# Substitutions in a minibinder against an ArnR1-like winged helix-turn-helix protein

The target was an ArnR1-like winged helix-turn-helix domain-containing protein from Bacillota.

Target sequence: MIKELYELGIITVKTPSGNPVKAYNIERTLCDILRKHNNVDIQIVSDAFKRYAKSSNKDIPRLSEYAKKLRVEKKLRAYLEVLL

Starting binder sequence: MTEEDKKILKEIEKAIKSIDKEKDLSKSVYEKYIKILERLVFFFEKEGDLILSIDAGSLIALFLFYMSEGEYPKSMLNALKSFLKRIAKIIKSR

The predicted pose of the binder on its target:
Amino acid sequence: MIKELYELGIITVKTPSGNPVKAYNIERTLCDILRKHNNVDIQIVSDAFKRYAKSSNKDIPRLSEYAKKLRVEKKLRAYLEVLL
Amino acid sequence: MTEEDKKILKEIEKAIKSIDKEKDLSKSVYEKYIKILERLVFFFEKEGDLILSIDAGSLIALFLFYMSEGEYPKSMLNALKSFLKRIAKIIKSR
Repeated sequence: MIKELYELGIITVKTPSGNPVKAYNIERTLCDILRKHNNVDIQIVSDAFKRYAKSSNKDIPRLSEYAKKLRVEKKLRAYLEVLL
Repeated sequence: MTEEDKKILKEIEKAIKSIDKEKDLSKSVYEKYIKILERLVFFFEKEGDLILSIDAGSLIALFLFYMSEGEYPKSMLNALKSFLKRIAKIIKSR
């Protein structure tokens, strides 16, 4: 995997115990769910997108950028057309 | 396999069985599994497995996202179970 794609969307998240952990942000996570070849329950995929659409911190241009770079824009568009 | 590998494997296998027994999903149930994921984050960071560490951290972030919405879908536990099974296979193959 190209280093730039590996690092795409990495943030630091604080756990309930106060520990910092590295994670992918929500936009990268949504794209990774689309990439994982049915390793994820279809209900969690639909649920995650629905909740993302309701969130106050969504960044649709970023989601679109990540989907293009990770080669899932067709899958993303299909989900957005159904949900939106 | 190292002694640390054996300890984390035991915890992973216990967690997989525990997921199958969860009846009432709640904040405390999600926090229990976040703690297991935290151990995996640290374990993989120490091993130099940064991709696996970030994958564990990303599941924590998704758990926290649902918790902030007051939601505790069982599908998150199913996703965790699949992840834990994959991690167990990776550790056993060492």

All structures and outcomes reported here were computed, and none has been tested experimentally.

## E38Q

The E38Q variant was predicted to be a weaker binder than the starting design. E38, in binder helix 2, lay against target T15 and hydrogen-bonded to T15 and S17. Glutamine kept the T15 contacts but exchanged S17 for N19. The two side chains are similar in size, which suggests that these polar target residues prefer a charged carboxylate, a stronger hydrogen-bond acceptor than an amide. The starting design was retained.

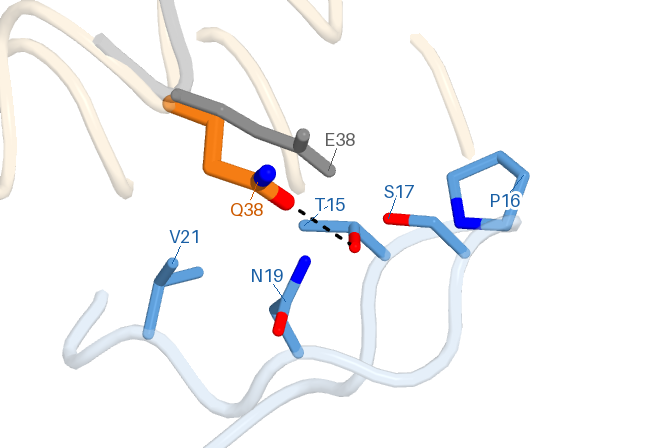
E38Q beside target T15, P16, S17, N19 and V21, with the old side chain in gray, the new one in orange and target residues in blue. Throughout, dashed lines are the polar contacts of just the one model drawn; the description keeps to bonds found in a majority of the models.

## S75P

For S75P, the model indicated essentially unaltered binding. In binder helix 4, serine only grazed target I44, whereas proline packed against it. Binder I54 and Y66 gained contacts with target K22 and D47, while binder E71 lost its packing against target R51. These small changes may have offset one another, and the substitution was not kept.

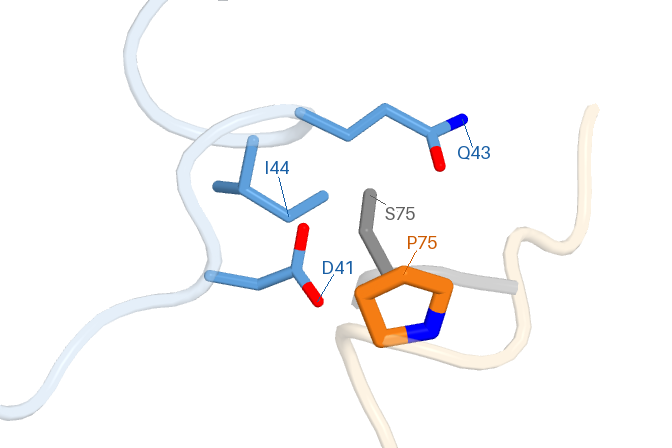
S75P with target D41, Q43 and I44.

## D55W

The D55W variant was assessed, and its predicted effect was negligible. Aspartate at this position in binder helix 3 made only marginal contact with target Y24, and the much larger tryptophan did no more. Elsewhere, the hydrogen bond from binder E38 to target S17 and the packing of binder E71 on target R51 were lost. The indole apparently found no surface to bury against, and the starting design remained the best so far.

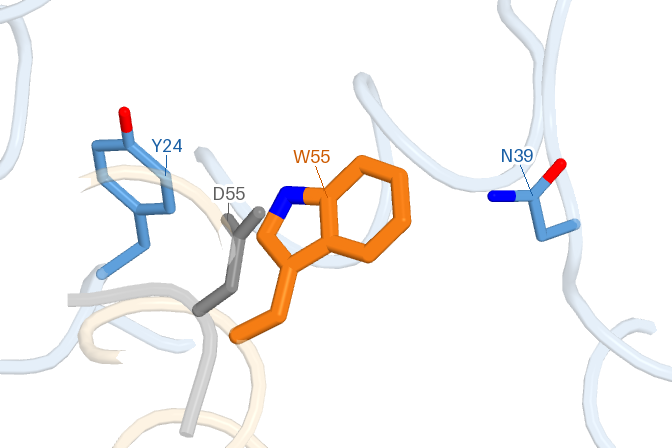
D55W with target Y24 and N39.

## A61V

A61V was of interest because it improved predicted binding. Alanine in binder helix 3 scarcely reached target V13 and A23, but valine packed against V13 and I26. Neighboring contacts also formed, joining binder E31, F42 and F65 to target P16, V21 and I26, respectively. The two extra methyl groups probably filled a hydrophobic gap and seated the binder more closely. This variant became the best design so far, and V61 was carried forward.

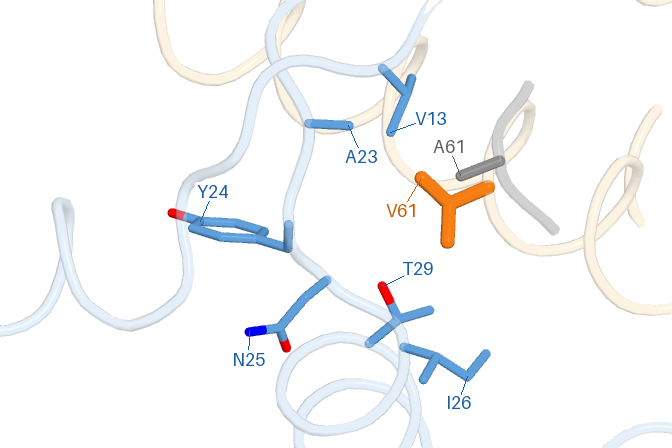
A61V among target V13, A23, Y24, N25, I26 and T29.

## S58V

The S58V variant was predicted to be a much weaker binder than the best design so far. S58, in binder helix 3, packed against target Y24 and hydrogen-bonded to its backbone. Valine lost both interactions and contacted target T29 instead. Binder V61 also shifted from target V13 toward T29, and binder F42 and I60 lost contact with target N19 and T15. A small hydroxyl side chain appeared to anchor the helix in a way that a bulkier, nonpolar one could not. Serine was retained.

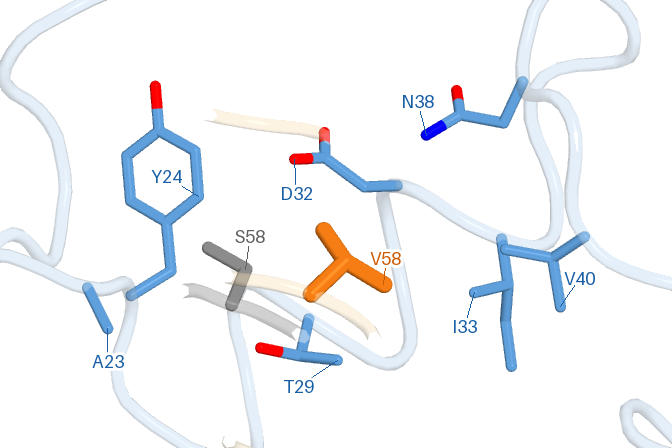
S58V with target A23, Y24, T29, D32, I33, N38 and V40.

## V61D

For V61D, the model indicated severely impaired binding. Aspartate still touched target V13 but lost I26, and the contacts of binder E31, F42 and S58 with target P16, V21 and Y24 loosened. Binder D55 also came close to the like-charged target D32. Burying a carboxylate among aliphatic side chains is costly, so this result and the earlier gain from valine both pointed to a hydrophobic site. V61 was kept.

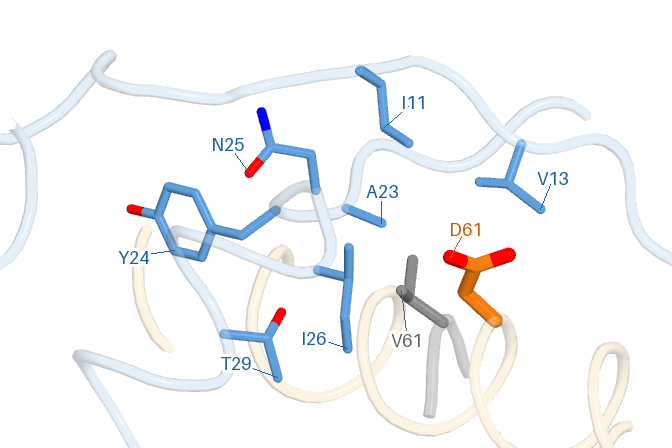
V61D among target I11, V13, A23, Y24, N25, I26 and T29.

## L64R

Assessment of the L64R variant gave a detrimental predicted effect. L64, in binder helix 3, rested against P16 in a target loop. Arginine gave up that contact for a hydrogen bond to the backbone of target K14, while binder E31 and I60 lost their packing on target P16 and T15. One polar bond from a long, flexible side chain probably could not replace the nonpolar cover around the proline ring. The substitution was discarded.

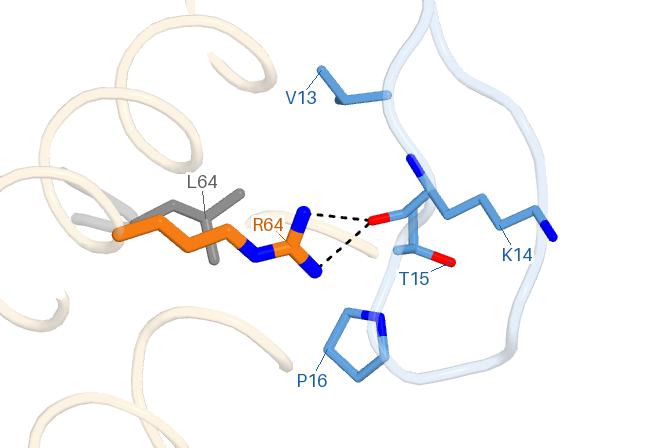
L64R with target V13, K14, T15 and P16.

## S58F

S58F was notable because it greatly impaired predicted binding. Like valine, phenylalanine lost the backbone hydrogen bond and the packing at target Y24, and it lay against target T29 and V40 instead. Binder D55 and F83 picked up target N39, but binder F42 and V61 separated from target V21 and V13. Two nonpolar replacements of very different size had now given the same outcome, supporting a need for the serine hydroxyl, its small size, or both. S58 stayed in place.

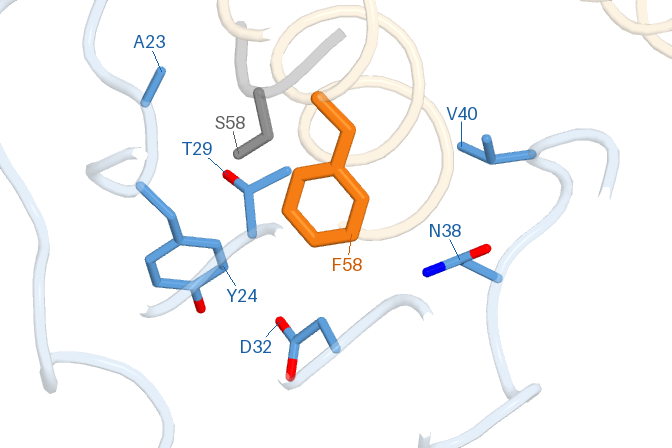
S58F with target A23, Y24, T29, D32, N38 and V40.

## L50H

The L50H variant was predicted to bind about as well as the best design so far. Both leucine and histidine at this position in binder helix 3 only brushed target Y6, and no other contacts changed. The site was probably too peripheral for its polarity to matter, and leucine was retained.

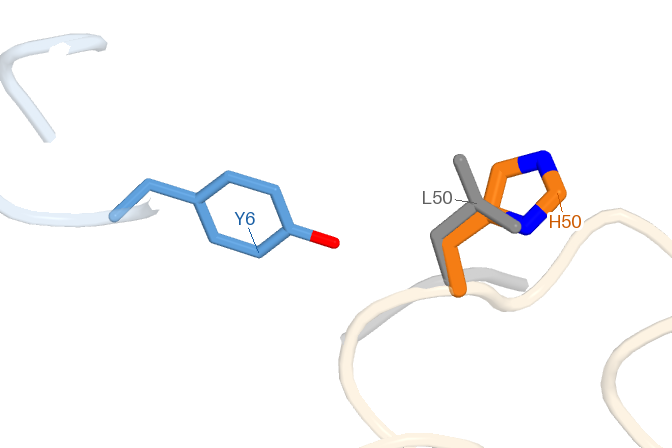
L50H beside target Y6.

## G57S

For G57S, the model indicated a large loss of binding. G57, in binder helix 3, made only faint contact with target K22 and A23. Serine packed against target V21 and A23 and hydrogen-bonded to the K22 backbone, so the contacts alone did not explain the result. One possibility is that the helix passes so close to this target strand that even a small side chain causes strain. Glycine was kept.

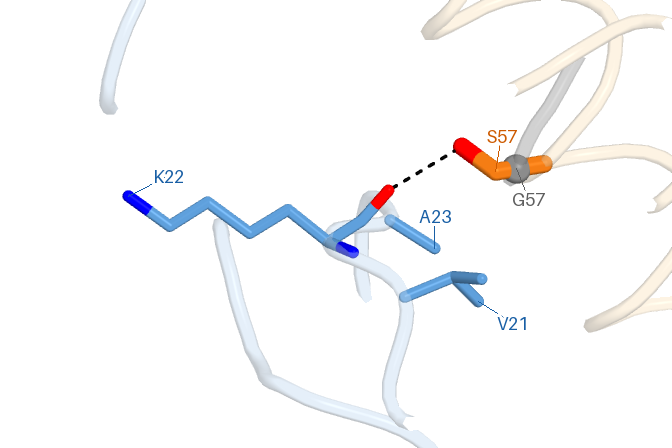
G57S with target V21, K22 and A23.

## E38K

The E38K variant was evaluated, and its predicted effect was strongly detrimental. In the best design so far, binder E38 hydrogen-bonded to target T15, S17 and N19. With lysine, the binder could not be placed reliably on the target, so no new contacts could be assigned. Lysine reverses the charge and cannot accept hydrogen bonds. Together with the milder loss from glutamine, this suggested a preference for a negatively charged acceptor, and E38 was retained.

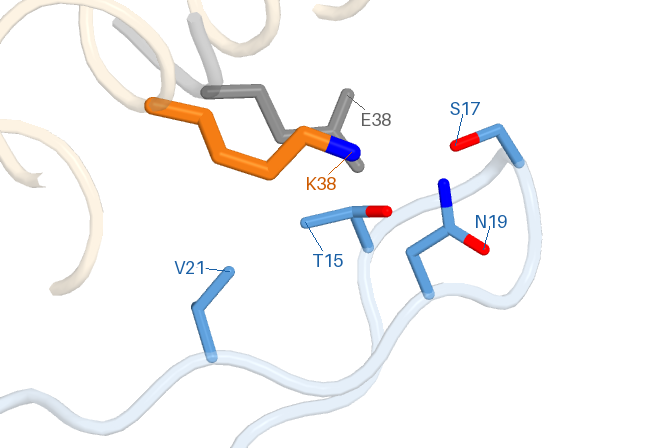
E38K with target T15, S17, N19 and V21.

## F42L

F42L merited attention because it impaired predicted binding. F42, in binder helix 2, lay against target N19 and V21, whereas leucine made no consistent contact with the target. Although also hydrophobic, leucine probably lacked the reach and broad face of the aromatic ring. The substitution was not adopted.

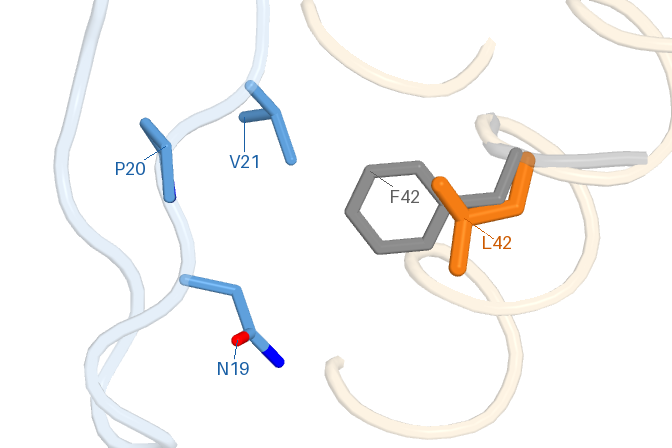
F42L with target N19, P20 and V21.

## S75D

The S75D variant was predicted to differ little in binding from the best design so far. Serine in binder helix 4 now packed against target I44, and aspartate preserved that contact. Its charge lay near that of target D41, while binder Y66 gained contact with target A48. With both proline and aspartate tolerated, the position appeared permissive, perhaps because it is partly exposed to solvent. Serine was retained.

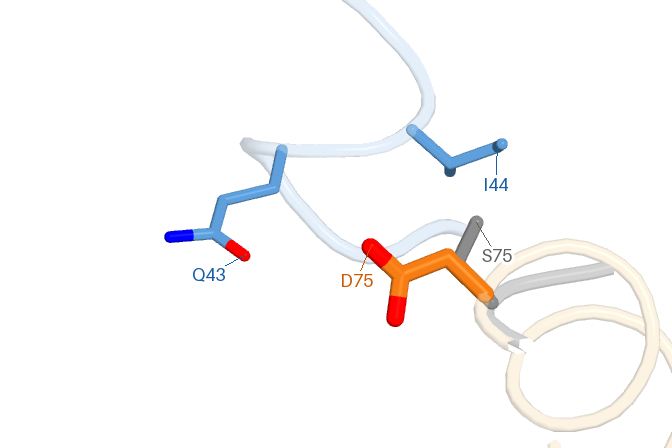
S75D with target Q43 and I44.

## A79I

For A79I, the model indicated improved binding. Alanine in binder helix 4 had no persistent target contact, but isoleucine reached target I33 and I44. Binder S58 and P73 also gained packing against target T29 and R51. The gain came despite the loss of hydrogen bonds from binder Y66 to target D47 and the A48 backbone, the separation of binder F42 from target V21, and the approach of binder D55 to the like-charged target D32. Covering a second hydrophobic patch probably outweighed these costs. This variant, carrying V61 and I79, became the best design so far.

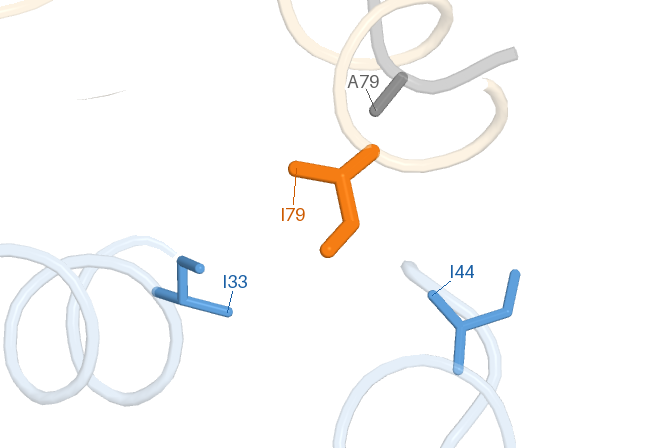
A79I with target I33 and I44.

## I51H

Evaluation of the I51H variant gave an inconsequential predicted effect. Isoleucine in binder helix 3 packed against target Y6, and histidine did the same with no changes elsewhere. The tyrosine ring seemed to accept either an aliphatic or a polar aromatic neighbor. I51 was kept.

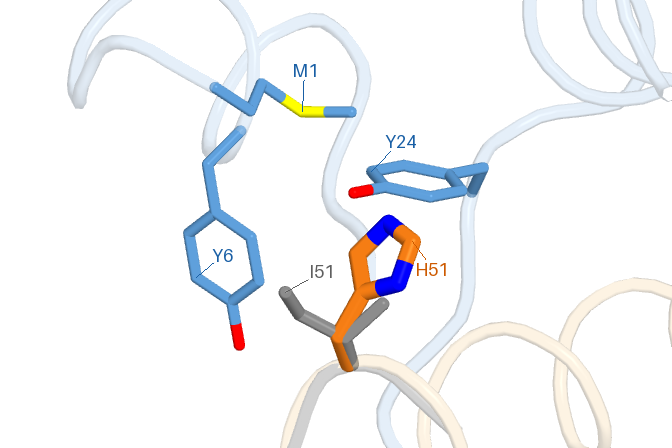
I51H with target M1, Y6 and Y24.

## R94Q

R94Q was informative in that it left predicted binding about the same. Neither arginine nor glutamine at the binder's C-terminus made lasting contact with the target, so the charge there probably mattered little. Binder I79 lost its contact with target I33, without an evident cost. The substitution was not carried forward.

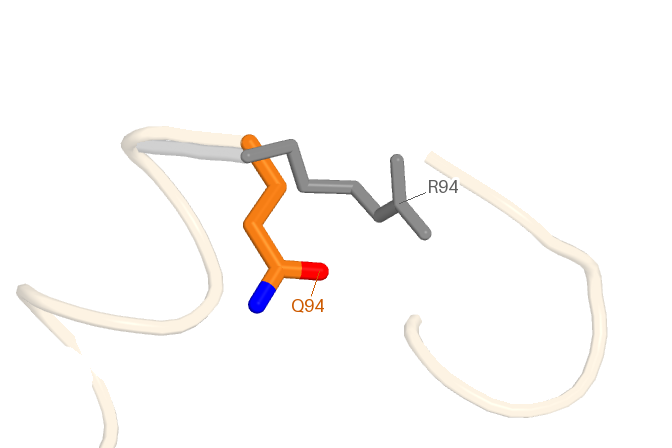
R94Q, with no target residue close enough to be drawn.

## Final design

The best design overall combined A61V and A79I. It was predicted to bind far better than the starting design, and its interface was modelled with confidence.

Final binder sequence: MTEEDKKILKEIEKAIKSIDKEKDLSKSVYEKYIKILERLVFFFEKEGDLILSIDAGSLIVLFLFYMSEGEYPKSMLNILKSFLKRIAKIIKSR

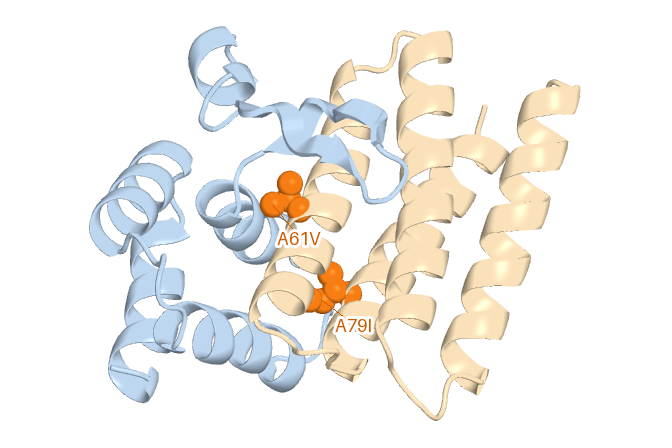
The final complex, with the target in pale blue, the binder in pale orange and the side chains that differ from the start as orange spheres.

## What the predictions favor against this target

The predictions favored branched hydrophobic side chains where alanine had left nonpolar target surface uncovered: valine at binder position 61, against target V13 and I26, and isoleucine at 79, against target I33 and I44. They also favored leucine at binder position 64 on target P16, and phenylalanine over leucine at 42 near target N19 and V21, although F42 was not a steady contact in the final model.

Three other binder positions appeared to have specific requirements. Position 38 favored glutamate for hydrogen bonding to target T15, S17 and N19. Position 58 favored serine, bonded to the target Y24 backbone, and position 57 favored glycine beside target residues V21 to A23. Binder F65, Y66, E71 and P73 surrounded target R51, with E71 forming a salt bridge, but their importance was not tested by substitution.

Binder positions 50, 51, 55, 75 and 94 tolerated the replacements tried, without predicted gain. The changes to avoid, according to the predictions, were aspartate at 61, arginine at 64, loss or reversal of the charge at 38, larger nonpolar residues at 58, and even a side chain as small as serine at 57.